# Minibinder variants against NP_2262A

The target was the ABM domain of the putative heme-binding protein NP_2262A from Natronomonas pharaonis.

Target sequence: GTMGMFYTVKPDYREDFVETFDEVGGLLADMDGHLETQLMVNEDDENDMFIASQWRDKEAAMAFFRSDAFRETVEYGREVLADRPRHVF

Starting binder: MTRAEARELLKKTLKKLGIDPDTPPKLYFNDSGTEVQFLVDHRGYFVAVVINYVKPNEPEVRVYIQ

A model of the two together, with the target as the first chain:
Amino acid sequence: GTMGMFYTVKPDYREDFVETFDEVGGLLADMDGHLETQLMVNEDDENDMFIASQWRDKEAAMAFFRSDAFRETVEYGREVLADRPRHVF
Amino acid sequence: MTRAEARELLKKTLKKLGIDPDTPPKLYFNDSGTEVQFLVDHRGYFVAVVINYVKPNEPEVRVYIQ
Repeated sequence: GTMGMFYTVKPDYREDFVETFDEVGGLLADMDGHLETQLMVNEDDENDMFIASQWRDKEAAMAFFRSDAFRETVEYGREVLADRPRHVF
Repeated sequence: MTRAEARELLKKTLKKLGIDPDTPPKLYFNDSGTEVQFLVDHRGYFVAVVINYVKPNEPEVRVYIQ
């Protein structure tokens, strides 16, 4: 299954957001059921980002999204995002 | 594949699907230049066209409709 989310990042926190993504990517690389997660940037707005995450099945993805590690990431995101993330898949 | 080539592949893909986007598609590229996602809003449906071109002669195209 694939999960996709849009993020609008505060300009002053763009580097912090990318660094956090890299850290979460390290955690994801070791998780059972995780296939690939990519950070993508709108060519016309460097603070408009899209994260696509591919998982073997929905159960594996949901295990991550219910984890304490993900909750900590969400709480950090409230400080650096201009708007709530919007998911599309 | 170049970004210009990826845009042309998007146009061909949308034409094959019969999709005429309501707004210009937003183009999102990864840092390594190996994947692009075209996000298109079409008649109240969301359409994502994902082009993976790690192998530049063998681009992989995936389409999601929500």

All structures and binding outcomes here were computed, not measured.

## The binder's helix and central sheet

The first variant carried Arg3→Lys in binder helix 1, where arginine had only grazed target Glu43. The mutation probably made the binder less potent in the prediction, so the starting sequence remained the working design. Lysine also just brushed that glutamate. Contacts shifted elsewhere, including lost packing on target Met40 and Phe89, but nothing at the mutated site explained the result.

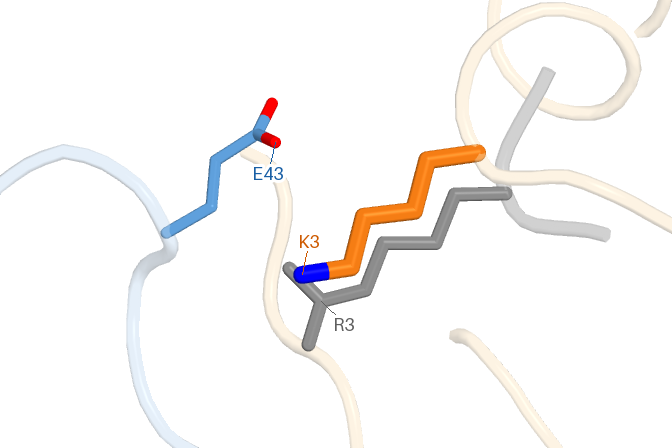
Arg3→Lys beside target Glu43, with the old side chain gray, the new one orange and target residues blue. Only one of the repeated predictions is pictured each time, with dashes for its possible hydrogen bonds; the text follows the consensus of the predictions, so the two can differ.

Leu39→Asn replaced a strand 2 residue that had rested on target Phe6 and Phe50. This binder was predicted to bind about as tightly as the working design and was not kept. Asparagine reached only target Phe6, suggesting that leucine's additional contact had been worth little.

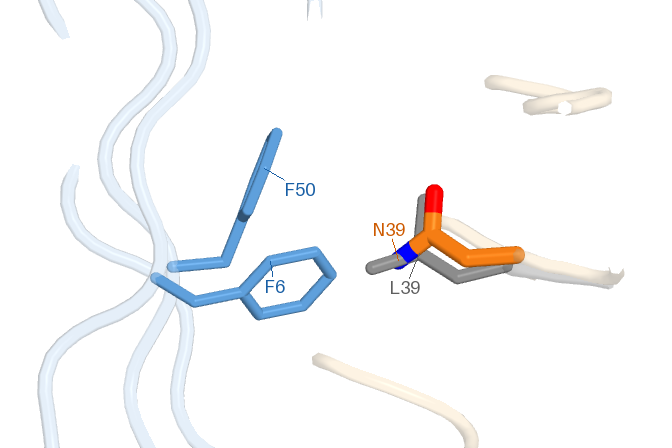
Leu39→Asn with target Phe6 and Phe50.

Leu27→Ala/Phe29→Tyr/Asp31→Arg altered strand 1 and the following loop. Binder Leu27 and Phe29 had made backbone hydrogen bonds to target Glu43 and Val41, respectively, and both had leaned on that glutamate, while Asp31 had skimmed target Leu39. The variant showed a predicted gain in affinity and became the working design. The strand contacts persisted, and Arg31 lay against target Phe21 and formed a salt bridge with target Asp22. Reaching this target helix with a complementary charge plausibly helped, although no mutation was tested alone.

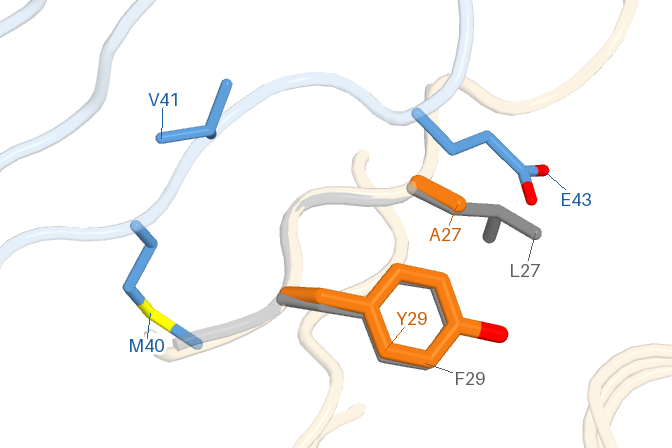
Phe29→Tyr and Leu27→Ala with target Met40, Val41 and Glu43.

## The target's C-terminus and acidic loop

Gln66→Tyr changed the end of binder strand 4, where glutamine had touched target Phe89 and hydrogen-bonded to its backbone. In the prediction this was a neutral change, and it was not adopted. Tyrosine spread over target Thr2, Phe50, Val88 and Phe89, perhaps gaining just enough packing to offset the lost hydrogen bond.

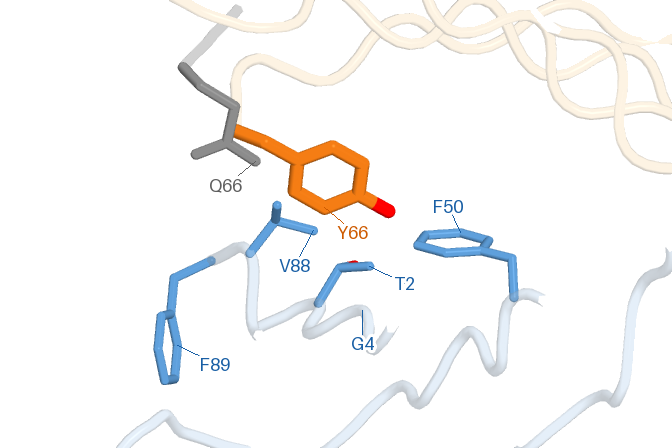
Gln66→Tyr with target Thr2, Phe50, Val88 and Phe89.

Lys26→Asn/Tyr29→Arg/Gln66→Phe involved strands 1 and 4. Lys26 had lightly contacted target Asn42 and Asp48, Tyr29 had paired with target Val41 and rested on Glu43, and Gln66 had held target Phe89. The mutations left the modelled binder about equally potent and were set aside. Asn26 grazed target Asn42, Arg29 kept the backbone pairing and formed a salt bridge to target Glu43, and Phe66 covered target Thr2, Phe50 and Val88. These contacts may simply have balanced those they replaced.

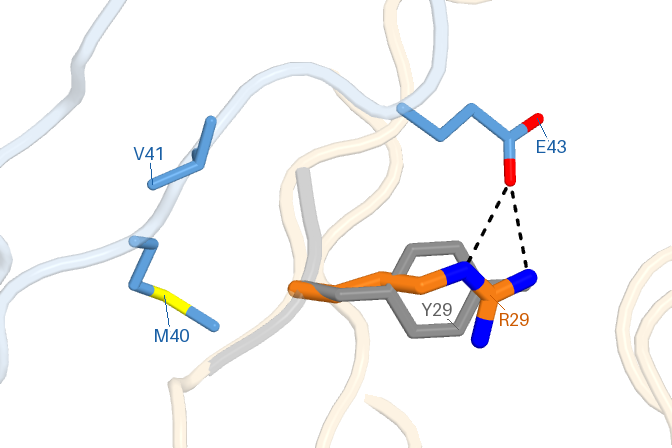
Tyr29→Arg with target Met40, Val41 and Glu43.

Arg3→Glu/Lys16→Leu/Ala27→Pro changed helix 1 and strand 1. In the working design, Arg3 formed a salt bridge with target Glu43, Ala27 paired with that residue's backbone, and Lys16 had no lasting target contact. This binder was predicted to bind far less tightly. Leu16 stayed off the interface and Pro27 retained a backbone bond, but Glu3 sat near target Glu43 and Asp44, and binder Arg7 switched from the former to the latter. Charge repulsion was a likely cause, though proline may also have strained the strand.

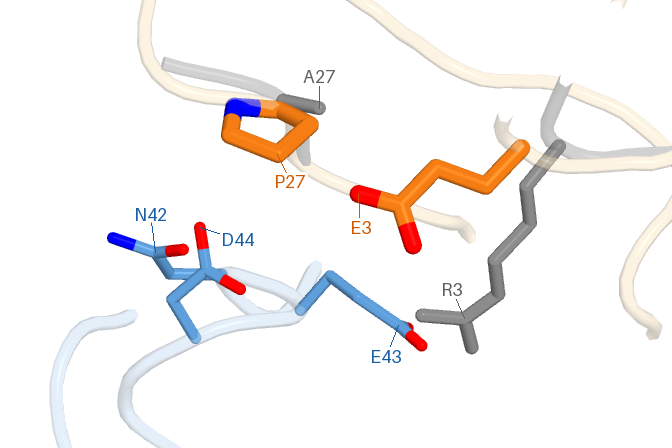
Ala27→Pro and Arg3→Glu with target Asn42, Glu43 and Asp44.

Arg3→Tyr/Glu35→Leu/Phe46→Lys replaced the same salt-bridging arginine, a strand 2 glutamate hydrogen-bonded to target Gln38, and a strand 3 ring lying on target Phe6 and Val88. Computed affinity was on a par with the working design, which stayed in place. Tyr3 scarcely reached target Glu43, binder Arg7 lost its bridge there too, and Lys46 found no stable partner. Leu35 settled against target Gln38 and Met40, possibly compensating.

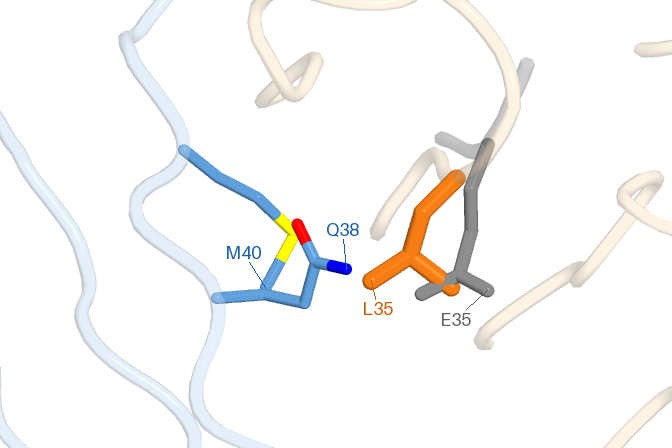
Glu35→Leu with target Gln38 and Met40.

Gln66→Leu again replaced the glutamine bonded to the backbone of target Phe89. The predicted effect was neutral, and glutamine was retained. Leucine contacted target Phe50 and Val88, apparently another even trade of a hydrogen bond for nonpolar packing.

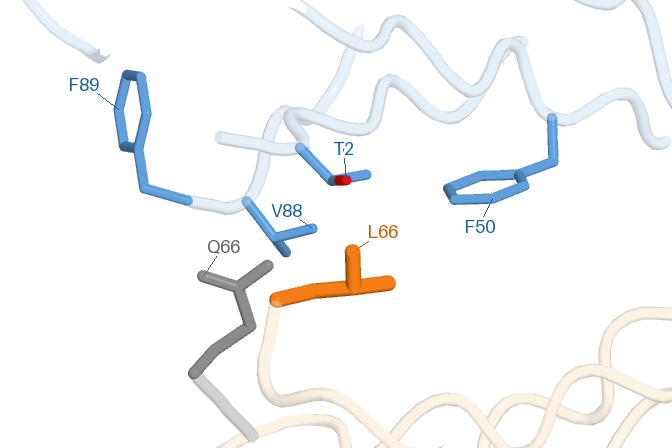
Gln66→Leu with target Thr2, Phe50, Val88 and Phe89, the old binder overlaid on the new pose.

## The binder's loop and the face of the target's sheet

Arg31→Leu/Phe46→Ile exchanged the loop arginine that had engaged target Phe21 and Asp22, and the ring on target Phe6 and Val88. The pair was predicted to render the binder far less potent. The complex could not be modelled reliably, leaving the new contacts unknown. Leucine could not have kept the salt bridge, but the branched isoleucine may also have contributed.

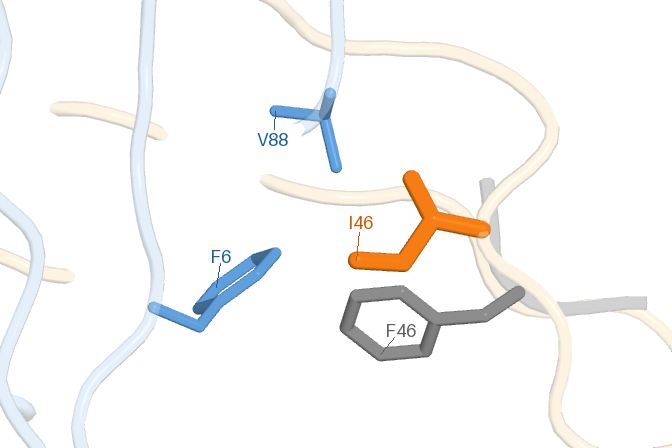
Phe46→Ile with target Phe6 and Val88, the old binder overlaid on the new pose.

Gln37→Ile changed a strand 2 residue resting on target Met40. The binder was expected to bind about as tightly as before, and the mutation was not carried forward. Isoleucine touched both target Met40 and Phe50, so extra nonpolar contact here seemed to offer little.

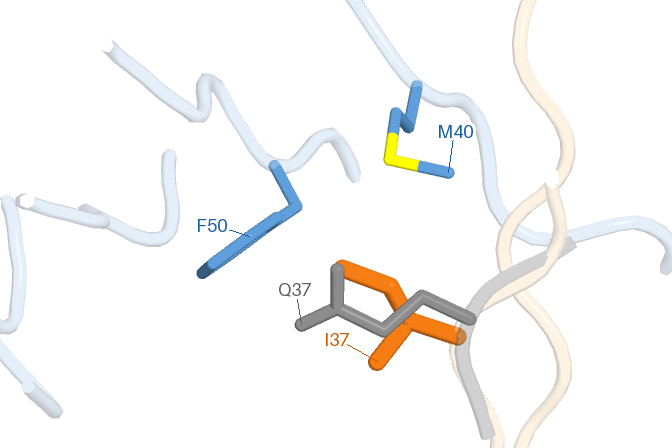
Gln37→Ile with target Met40 and Phe50.

Tyr28→Met replaced a strand 1 residue nestled among target Phe6, Met40, Val41, Asn42, Asp48, Met49 and Phe50, with a hydrogen bond to Asp48. The variant showed a loss in predicted affinity. Methionine reached the same neighbours without the hydrogen bond, suggesting that the site preferred tyrosine's hydroxyl, its rigid ring, or both.

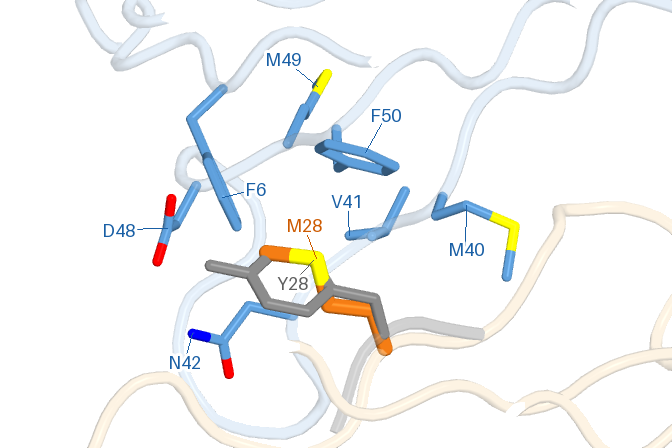
Tyr28→Met among target Phe6, Met40, Asn42, Asp48 and Phe50.

Asn30→Phe/Gln37→Val altered a loop residue hydrogen-bonded to target Gln38 and the glutamine on target Met40. The prediction was a large setback. Phe30 pressed against target Gln38 without a hydrogen bond, while Val37 contacted target Met40 and Phe50. Since the similar isoleucine had been tolerated at position 37, the bulky replacement of Asn30 was the likelier cause, though it was not isolated.

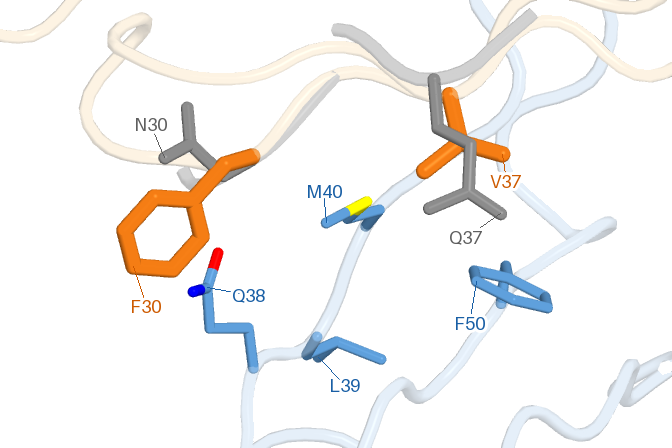
Asn30→Phe/Gln37→Val with target Gln38, Leu39, Met40 and Phe50.

Arg3→Lys/Arg31→Gln/Gln37→His changed residues that had bridged to target Glu43, bridged to target Asp22 and touched target Met40, respectively. Together they made the modelled binder less potent. Lys3 kept its salt bridge and His37 reached target Met40 and Phe50, but Gln31 only skimmed target Val18 and Leu39. Losing the charge pair on the target helix was a plausible reason, although lysine at position 3 had earlier looked unfavorable by itself.

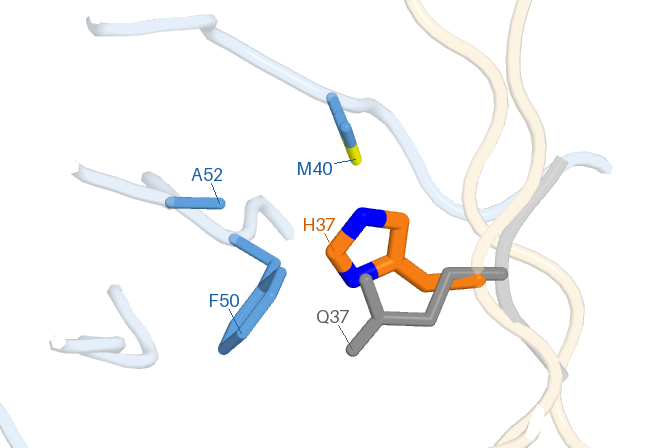
Gln37→His with target Met40, Phe50 and Ala52.

## The target's aromatic patch and its surroundings

Leu39→Phe changed the strand 2 leucine, which in the working design touched only target Phe6. This binder was predicted to bind more tightly and became the working design. Phenylalanine spanned target Phe6 and Phe50, and its larger, flat ring probably fitted that aromatic pair better than leucine had.

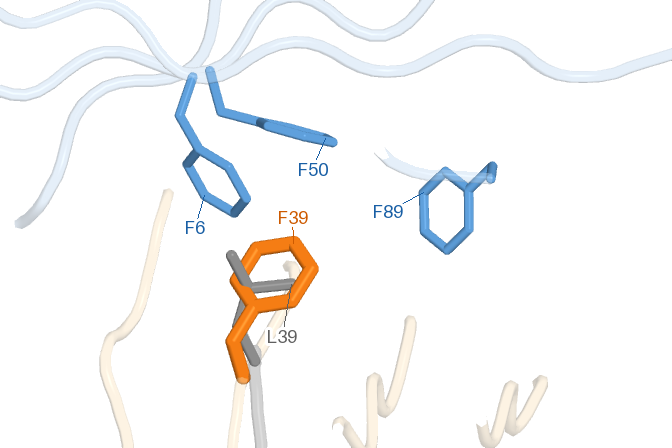
Leu39→Phe with target Phe6, Phe50 and Phe89.

Pro25→Phe/Phe46→Leu replaced a loop proline with no persistent target contact and the strand 3 ring on target Phe6 and Val88. The result was a slight gain in computed affinity, and both mutations joined the working design. Phe25 just brushed target Glu43, and Leu46 touched only target Val88. These contacts did not explain the gain.

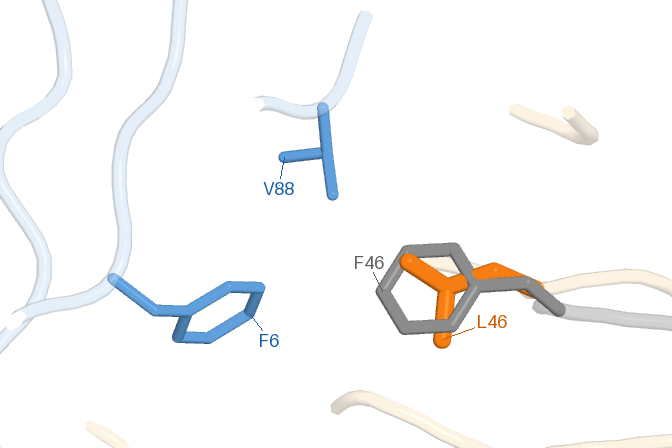
Phe46→Leu with target Phe6 and Val88.

Ala27→Asn/Glu35→Thr changed the alanine paired with target Glu43 and the glutamate that had bonded to target Gln38 and lain against Met40. This amounted to a major predicted setback. Asn27 added a hydrogen bond to target Glu43, but Thr35 hardly reached target Met40, and binder Arg3, Arg7 and Arg31 all lost their salt bridges. Asparagine may have competed with the helix arginines for their partner, or the shorter threonine may have let the interface shift.

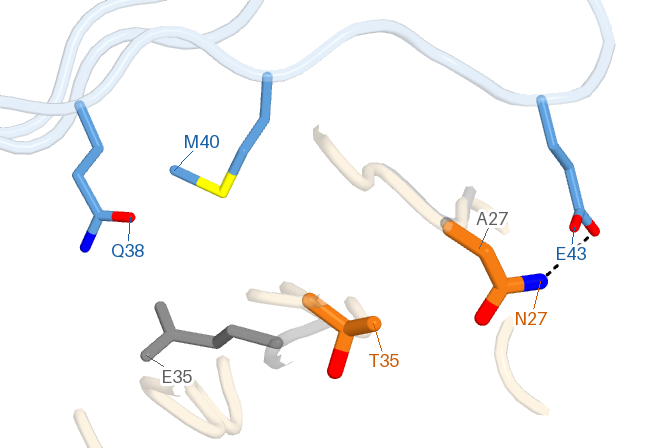
Ala27→Asn/Glu35→Thr with target Gln38, Met40 and Glu43.

Arg3→Gln/Glu35→Lys replaced an arginine bridged to target Glu43 and the same glutamate at target Gln38 and Met40. The pair was predicted to leave the binder less potent. Gln3 made only a hydrogen bond to target Glu43, and Lys35 stayed on target Met40 without bonding to Gln38. Either change in polar contact could have been responsible.

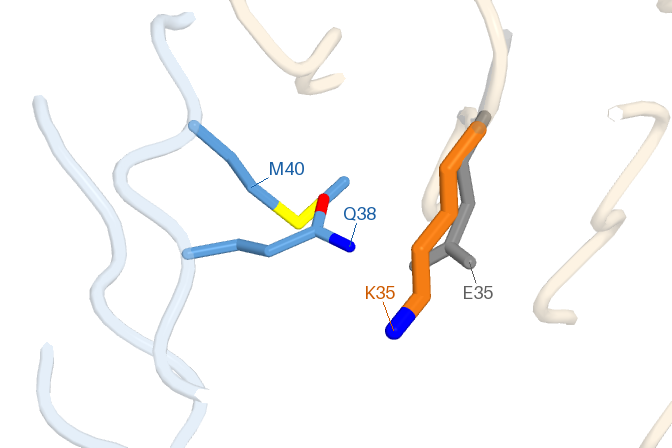
Glu35→Lys with target Gln38 and Met40.

Phe39→Asn exchanged the ring lying across target Phe6 and Phe50. This binder was expected to bind far less tightly than the working design. Asparagine made only glancing contact with target Phe6. Replacing leucine with asparagine had been neutral in the starting design, so the aromatic ring seemed to be what made this position valuable.

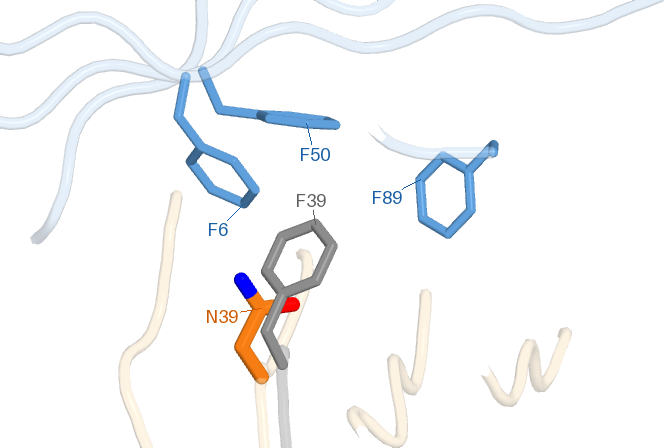
Phe39→Asn with target Phe6, Phe50 and Phe89.

## The whole interface

The best design carried Pro25→Phe/Leu27→Ala/Phe29→Tyr/Asp31→Arg/Leu39→Phe/Phe46→Leu. It was predicted to bind far better than the start, with a confidently modelled interface.

Final binder: MTRAEARELLKKTLKKLGIDPDTPFKAYYNRSGTEVQFFVDHRGYLVAVVINYVKPNEPEVRVYIQ

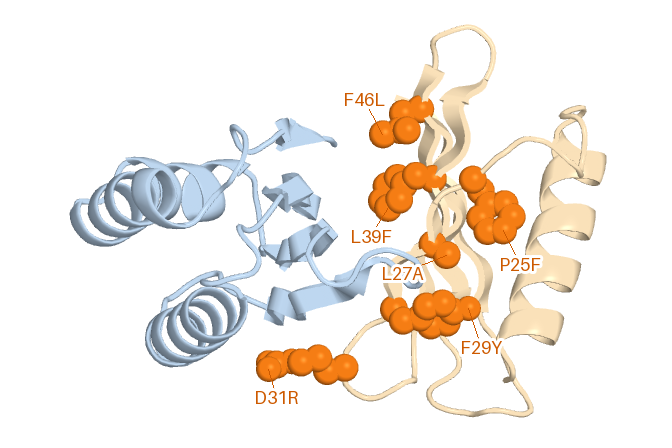
The final complex, with the target pale blue, the binder pale orange and side chains that differ from the start as orange spheres.

The predictions favored a binder that paired its backbone at positions 27 and 29 with target Glu43 and Val41 and laid two aromatic side chains on target Phe6 and Phe50. These were Phe39 and Tyr28, the latter also hydrogen-bonding to target Asp48, and single mutations supported both.

Evidence for the polar rim came mostly from combined mutations. It favored Arg31 facing target Asp22, Asn30 and Glu35 at target Gln38, and helix arginines near target Glu43, although one variant with Leu35 gave up both helix salt bridges at no net predicted cost. Binder positions 37 and 66 accepted nonpolar side chains without benefit. The changes to avoid were a small polar residue at 39 and methionine at 28 and, less certainly, an acid at 3, proline or asparagine at 27, a bulky ring at 30, an uncharged residue at 31, and threonine or lysine at 35.